# Reading an Interface: A Nanobody Against Acylphosphatase-2

How does a binder hold a surface that is greasy in one spot, charged in the next, and lined with exposed backbone beside both? The target here, acylphosphatase-2, poses that problem. Its site combines a helix, a loop and a strand edge. The helix offers an aromatic ring and a methionine, but also acidic and basic side chains. The loop offers a proline, small residues and many backbone polar groups. A good binder must fill the greasy spots, answer the charges and satisfy the backbone without crowding any of them.

Structures and binding effects alike are computed here, not measured; they are plausible, but they remain predictions.

Target sequence: MSALTKASGALKSVDYEVFGRVQGVCFRMYTEEEARKLGVVGWVKNTRQGTVTGQVQGPEDKVNAMKSWLSKVGSPSSRIDRTNFSNEKEISKLDFSGFSTRY

Starting nanobody sequence: QVQLQESGGGLVQAGGSLRLSCAASGSISSIYFMGWYRQAPGKEREFVATISDGGSTYYADSVKGRFTISRDNAKNTVYLQMNSLKPEDTAVYYCAVKALLPDDESYATNYWGQGTQVTVSS

In silico complex, binder last:
Amino acid sequence: MSALTKASGALKSVDYEVFGRVQGVCFRMYTEEEARKLGVVGWVKNTRQGTVTGQVQGPEDKVNAMKSWLSKVGSPSSRIDRTNFSNEKEISKLDFSGFSTRY
Amino acid sequence: QVQLQESGGGLVQAGGSLRLSCAASGSISSIYFMGWYRQAPGKEREFVATISDGGSTYYADSVKGRFTISRDNAKNTVYLQMNSLKPEDTAVYYCAVKALLPDDESYATNYWGQGTQVTVSS
């Protein structure tokens, strides 16, 4: 909690959607772990369309690292075909206290 | 190119143990995950275990408590200690790494070994 709020300067928020073989491969679990490792907050969810979507917030450098993971790496068994990012903006405070899976 | 060299497979009686090793070599920018998958005859390849670059481990339910994955980052080598082996563990075991290569850093891709046979007799 406190480590997630100690960033100075720009906090960023971005929405994402990951396309590919990304469901049934523990993608959400690995996303939570990577988010915890980087110290970013937000959420991750499977969609009916077979994608993984969510929101990431935190210091700009940490959000950029999470974007790289979501577009290049993913879970061990996943195959990422592409990742769309949207609503990227600077924010004044975090909207979440941690990183969670939504259903 | 990434080359994966597996070793440690063989024939063992039920209740026995084996230790698999797999060394990754070649031109590699980053290895994010190293792991083991297996394929029994007539079945699809299934996840067994993986370990992240930070040391976090993950196991299939069917092997928890019996198998232990570890890695030696200095040698780019992953190990699978398999204890209390059962006939249903019989399969070809494949080493896999999820890695970025210097000549294509767009996506981390899984690279696979040729497999090592594990046969558990009753």

Numbering runs sequentially along each chain, so it differs from the usual antibody schemes. A change is written as old residue, position, new residue.

On the target, the helix contributes M29, Y30, E33, E34 and K37; the loop runs from G74 to S78, with V73 just before it; I80 and D81 lie on the strand. In the starting binder, CDR1 places Y32 on the target's V73 and F33 on its Y30 and P76. CDR2 faces the helix through D53, S56 and Y58. CDR3 brings K98, Y107 and N110 to the loop and strand. Each step below makes one or more changes to the best design so far.

## 1. D53G + S56H + S106G

The binder with D53G + S56H + S106G should bind the target less avidly than the best design so far, which here is the starting design. D53, in CDR2, forms a salt bridge with the target's K37, and G53 has no steady contact. S56, also in CDR2, hydrogen-bonds to the target's E33, while H56 only packs against it. S106, in CDR3, makes at most a glancing contact either way. Losing the charge pairing with K37 is a likely cost, but the three changes are not separated. The starting design stays.

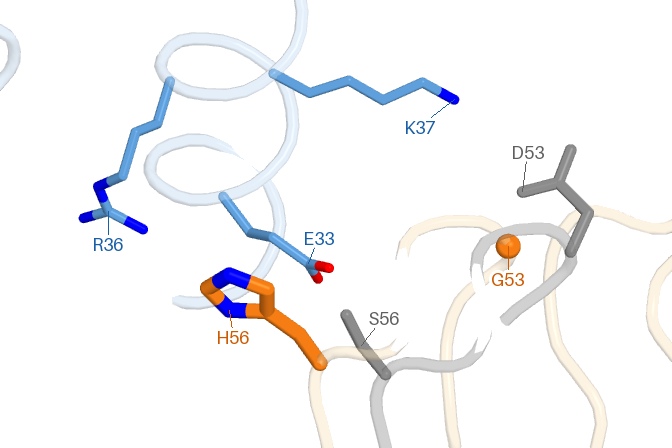
Close-up of S56H and D53G, with the old side chains in gray, the new ones in orange and the target's E33, R36 and K37 in blue. These views use one predicted model apiece and draw its polar contacts as dashes; the text goes by what most predictions agree on, which may be fewer bonds.

## 2. D53G + Y58F + N110D

With D53G + Y58F + N110D in place, the binder is predicted to underperform the best design so far by a wide margin. Before the changes, D53 pairs with the target's K37, Y58 in CDR2 packs on M29 and Y30, and N110 in CDR3 hydrogen-bonds to the backbone of P76. Afterwards the model gives no placement reliable enough to read contacts from. D53G again removes a charge that K37 can use, but any of the three could be responsible. None is kept.

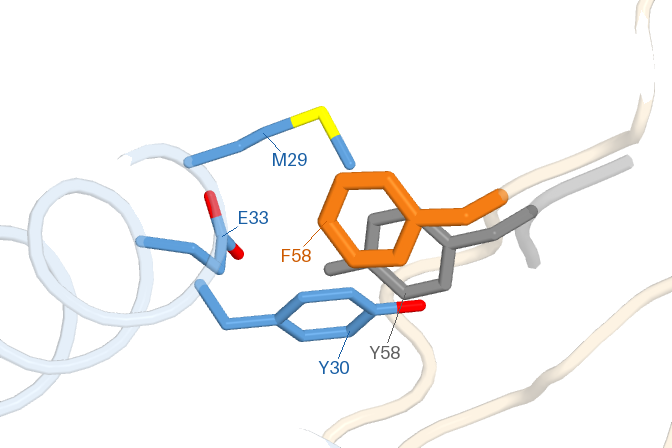
Close-up of Y58F beside the target's M29, Y30 and E33.

## 3. N110D

In terms of binding the target, N110D presumably makes the binder far inferior to the best design so far. This is a single change, so the predicted loss belongs to it. N110 hydrogen-bonds to the backbone of the target's P76; with D110, the modelled complex is too uncertain to show what replaces that bond. The two side chains are close in size, so the new negative charge is the likelier problem. It also means that N110D alone could account for the loss in step 2. N110 remains.

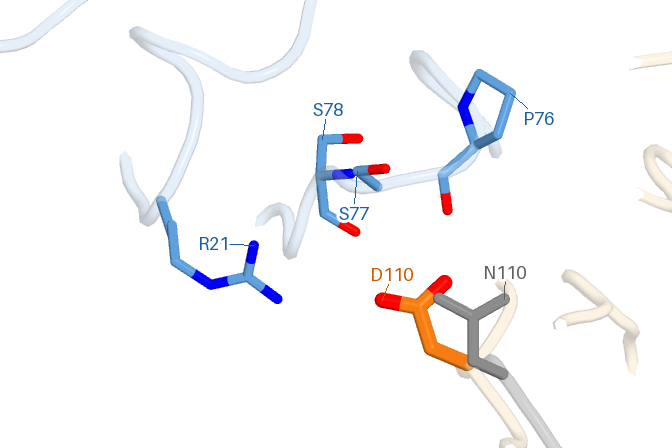
Close-up of N110D beside the target's R21, P76, S77 and S78.

## 4. Y58F

The binder with Y58F should bind the target more avidly than the best design so far. Y58 packs on the target's M29 and Y30. F58 keeps both contacts and also reaches E33, while the binder's S56 now packs on E33 as well. The ring stays and only a polar hydroxyl goes, which probably suits a position that works by packing. F58 is carried forward.

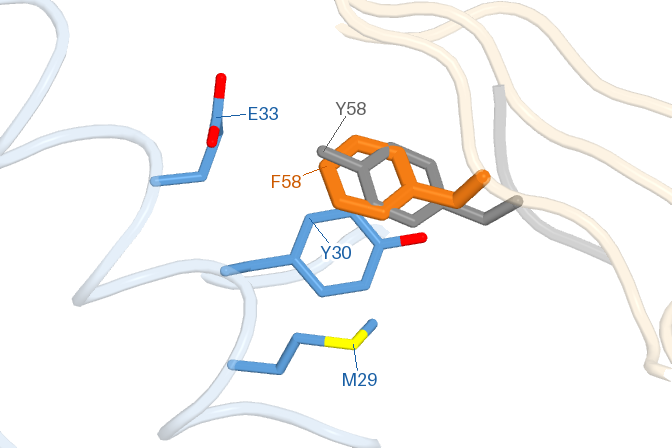
Close-up of Y58F beside the target's M29, Y30 and E33.

## 5. F33H

With F33H in place, the binder is predicted to match the best design so far. F33, in CDR1, packs on the target's Y30, S75 and P76. H33 still packs on Y30 and P76, loses S75, and gains a hydrogen bond to the backbone of G74. A little packing seems to be traded for a polar contact, with no clear net gain. F33 stays for now.

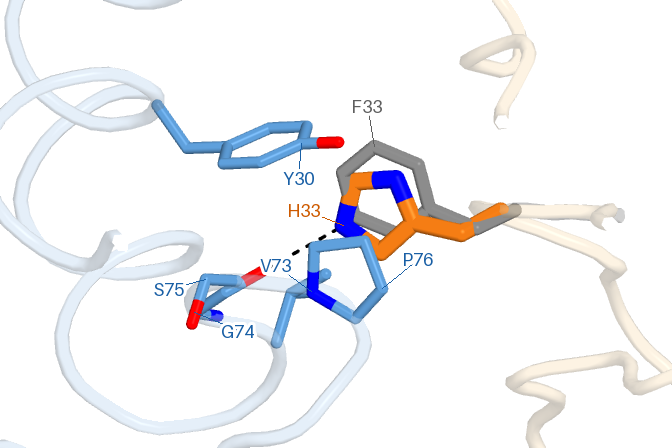
Close-up of F33H beside the target's Y30, V73, G74, S75 and P76.

## 6. S56T + S106D

In terms of binding the target, S56T + S106D presumably makes the binder inferior to the best design so far. T56 keeps what S56 has, a hydrogen bond to the target's E33 and packing against it. D106, like S106, only grazes S71 and K72. The listed contacts therefore do not explain the predicted loss, and the pair cannot be split. Both positions keep their serines.

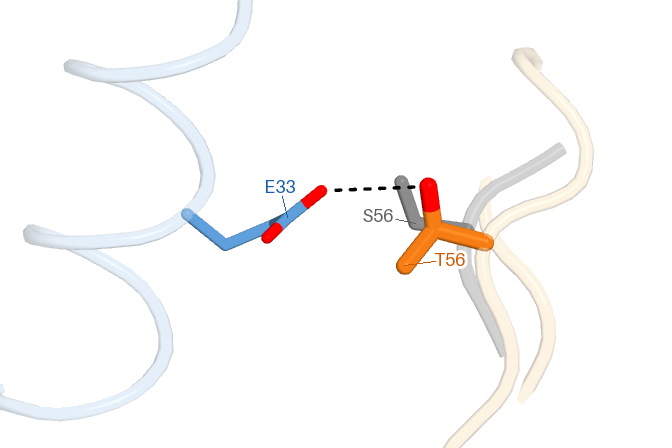
Close-up of S56T beside the target's E33.

## 7. Y32F + F33H + S52T

The binder with Y32F + F33H + S52T should bind the target far more avidly than the best design so far. F32 packs on the target's V73 just as Y32 does. H33 keeps its neighbors Y30, S75 and P76 and adds a hydrogen bond to the backbone of G74. T52, in CDR2, packs on Y30, where S52 has no steady contact. One feature looks unhelpful: the binder's D53 now lies close to the target's E34, which has the same charge.

F33H alone is predicted level in step 5, so the gain points to Y32F, S52T or the combination. The extra packing from T52 is a plausible contributor, not a proven one. All three changes are carried forward.

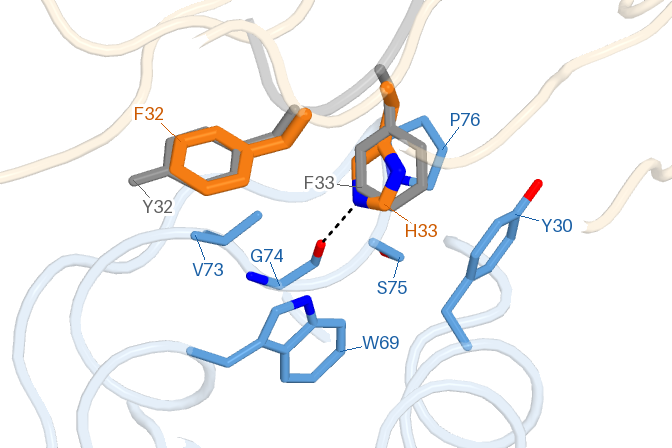
Close-up of F33H and Y32F beside the target's Y30, W69, V73, G74, S75 and P76.

## 8. K98G + P102A

With K98G + P102A in place, the binder is predicted to fall far short of the best design so far. K98, in CDR3, is the busiest side chain in the interface: it hydrogen-bonds to the backbone of the target's V73, S75 and S78, bonds to S78's side chain, and packs on P76. Glycine has no side chain to do any of this. P102 has no steady contact to lose, so K98G is the natural suspect, although the two are not tested apart and the new complex is not modelled with confidence. K98 and P102 stay.

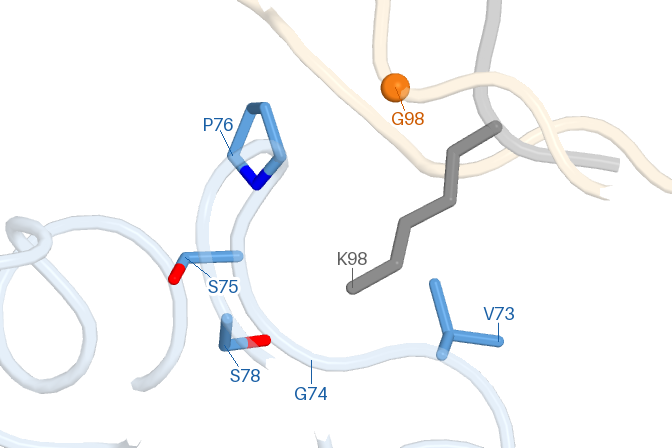
Close-up of K98G beside the target's V73, G74, S75, P76 and S78.

## 9. S56R

In terms of binding the target, S56R presumably makes the binder on par with the best design so far. S56 hydrogen-bonds to the target's E33 and packs on it. R56 also packs there, and forms a salt bridge with E33. Opposite charges suit each other, but the new pairing replaces a polar contact that already exists, which may be why the prediction barely moves. S56 is retained.

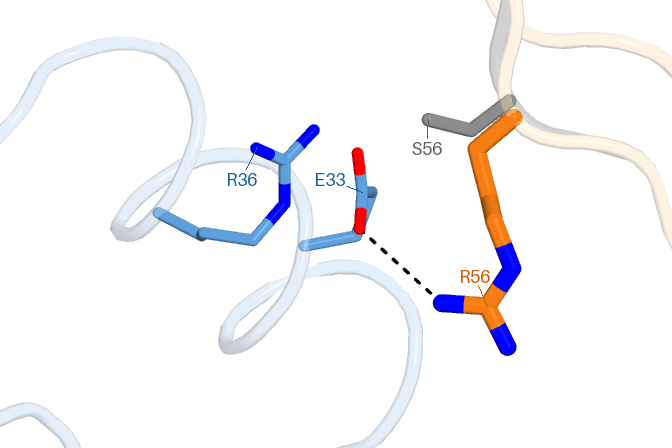
Close-up of S56R beside the target's E33 and R36.

## 10. F32Q + H33N + K98L

The binder with F32Q + H33N + K98L should bind the target far less avidly than the best design so far. The old side chains cover three jobs: F32 packs on the target's V73, H33 packs on Y30, S75 and P76 while bonding to the backbone of G74, and K98 serves the loop's backbone. The new contacts cannot be read with confidence. Leucine cannot form K98's side-chain hydrogen bonds, a probable part of the loss, but the other two changes may matter as much. All three are dropped.

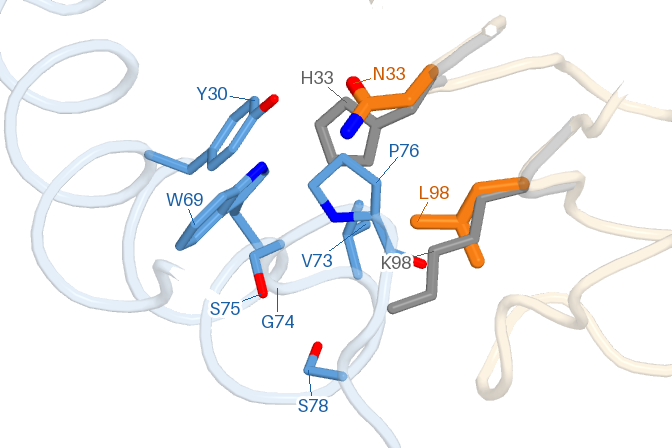
Close-up of K98L and H33N, laid onto the earlier design's pose, beside the target's Y30, W69, V73, G74, S75, P76 and S78.

## 11. S56E + F58N + A108I

With S56E + F58N + A108I in place, the binder is predicted to do far worse than the best design so far. S56 bonds to the target's E33, F58 packs on M29, Y30 and E33, and A108 in CDR3 shares a backbone-to-backbone hydrogen bond with K72. No dependable pose shows what becomes of these contacts. E56 would bring a negative charge towards the negative E33, a likely source of trouble, though the three effects remain entangled. The design reverts to S56, F58 and A108.

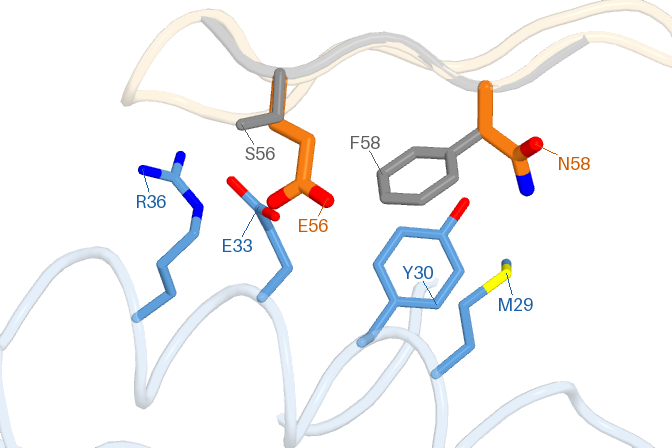
Close-up of F58N and S56E, laid onto the earlier design's pose, beside the target's M29, Y30, E33 and R36.

## 12. S56R + N110Q

In terms of binding the target, S56R + N110Q presumably makes the binder superior to the best design so far. R56 again packs on the target's E33 and forms a salt bridge with it. Q110 loses N110's hydrogen bond to the backbone of P76 and only skims P76 and S77.

S56R alone is predicted level in step 9, so the gain points to N110Q or to the two together. The contacts do not show why. What can be said is that Q110 stays neutral, unlike the aspartate of step 3. Both changes are carried forward.

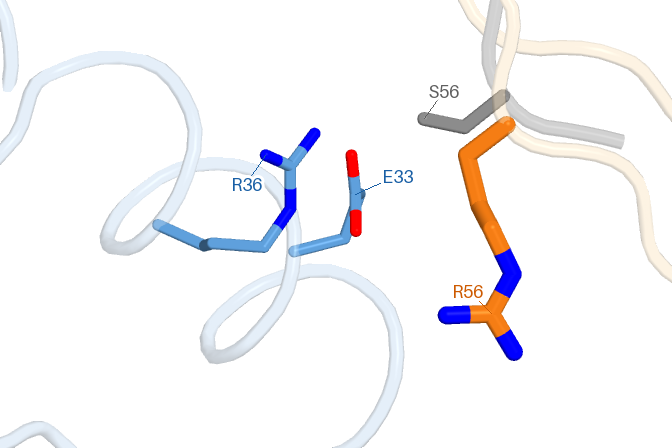
Close-up of S56R beside the target's E33 and R36.

## 13. Y107L

The binder with Y107L should bind the target about as avidly as the best design so far. Y107, in CDR3, packs on the target's I80 and D81 and hydrogen-bonds to the backbone of D81. L107 gives all that up and packs on K72 instead. On contacts alone a loss would seem natural, so the level prediction is not explained by them. Y107 stays.

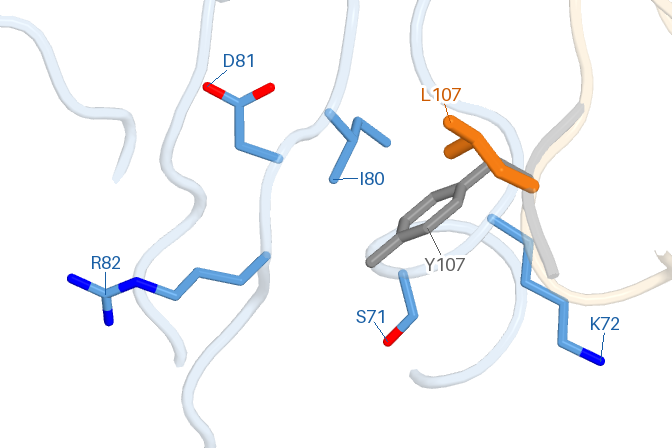
Close-up of Y107L beside the target's S71, K72, I80, D81 and R82.

## 14. H33W

With H33W in place, the binder is predicted to underperform the best design so far by a wide margin. H33 packs on the target's Y30, S75 and P76 and bonds to the backbone of G74. For W33 the model offers no trustworthy arrangement. Tryptophan is much larger than histidine, and there may simply not be room for it here. H33 remains.

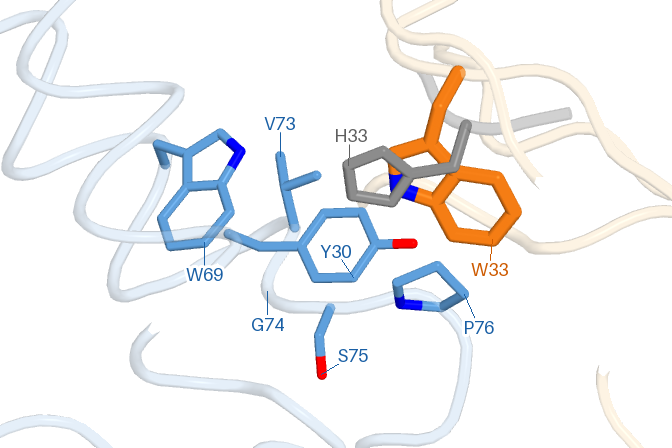
Close-up of H33W beside the target's Y30, W69, V73, G74, S75 and P76.

## 15. F32L + F58L + A108E

In terms of binding the target, F32L + F58L + A108E presumably makes the binder far inferior to the best design so far. F32 packs on the target's V73, F58 packs on M29 and Y30, and A108 pairs with K72 backbone to backbone. The replacement contacts are too uncertain to describe. Leucine is greasy but lacks an aromatic ring, so losing two rings at once is a plausible cause; A108E may contribute too. None of the three is kept.

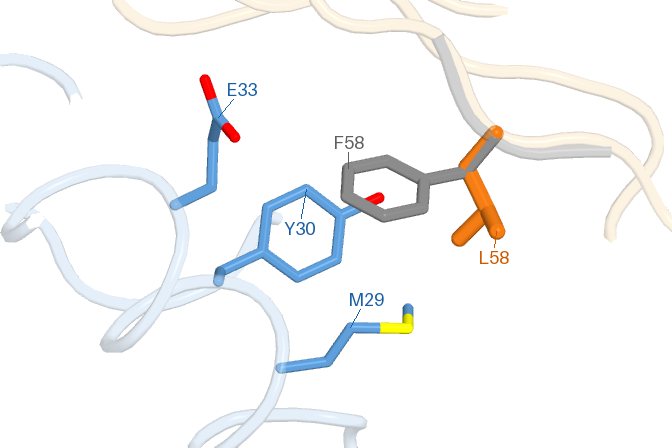
Close-up of F58L, laid onto the earlier design's pose, beside the target's M29, Y30 and E33.

## 16. H33Y + Y107F

The binder with H33Y + Y107F should bind the target less avidly than the best design so far. Y33 actually gains contacts: it packs on the target's Y30, V73, G74, S75 and P76, bonds to W69, and keeps the bond to G74's backbone. F107 still packs on I80 and D81 but loses the bond to D81's backbone. Elsewhere, the binder's T52 no longer packs on Y30.

More contacts do not mean a better prediction. The bulkier Y33 may disturb its surroundings, but the two changes are not separated. H33 and Y107 stay.

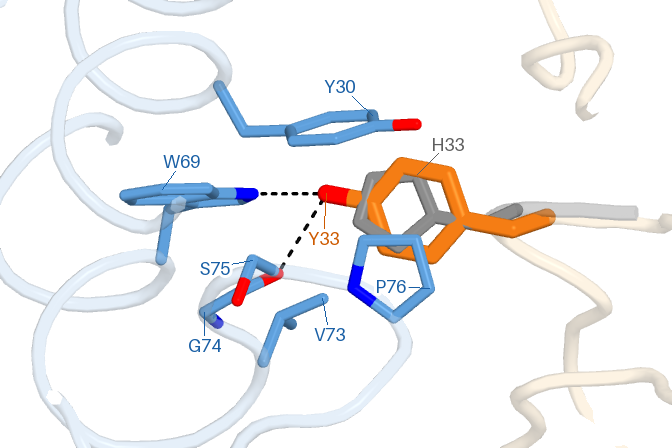
Close-up of H33Y beside the target's Y30, W69, V73, G74, S75 and P76.

## The design that remains

The overall best is the binder from step 12, predicted to bind far better than the starting design. It carries Y32F, F33H, S52T, S56R, Y58F and N110Q.

Final nanobody sequence: QVQLQESGGGLVQAGGSLRLSCAASGSISSIFHMGWYRQAPGKEREFVATITDGGRTFYADSVKGRFTISRDNAKNTVYLQMNSLKPEDTAVYYCAVKALLPDDESYATQYWGQGTQVTVSS

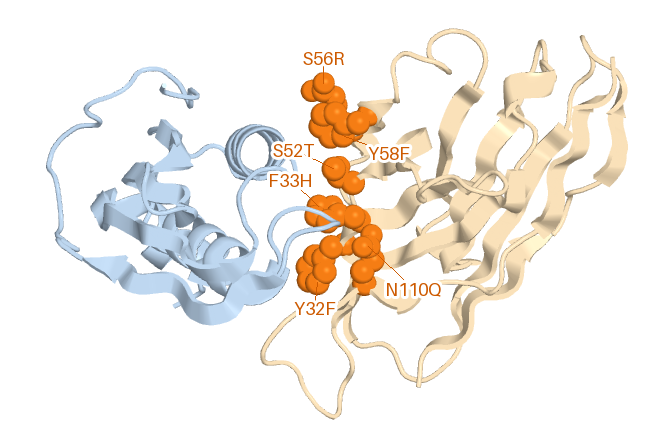
The whole final complex, with the target in pale blue, the binder in pale orange and the side chains that differ from the start as orange spheres.

## What this target wants from a binder

The predictions favor flat, greasy rings at two binder positions. At 58, phenylalanine over the target's M29 and Y30 is the clearest lesson, since Y58F improves the prediction alone. At 32, phenylalanine on V73 belongs to the best design, though its own share is untested. Leucine or a polar residue at either position appears only in combinations that fare far worse.

Position 33 wants a ring of moderate size. Phenylalanine and histidine come out level when compared directly, tryptophan is far worse, and tyrosine does worse alongside Y107F.

Position 98 appears to need lysine, which serves the target's loop backbone and S78 while packing on P76. Both replacements fail badly, though always in company. Next to the helix, keep D53 for the target's K37, again with the caution that its loss is never tested alone. At 56, serine or arginine suits the target's E33; avoid a negative charge there.

At 110, keep the side chain neutral: aspartate alone is far worse, while glutamine belongs to the best design. T52 is a reasonable choice for extra packing on Y30. Position 107 looks more forgiving, since leucine matches tyrosine. Leave A108 alone, as both larger replacements occur in failed combinations.

Above all, match the charge, size and ring at each position before counting contacts, because here the longer contact list does not always earn the better prediction.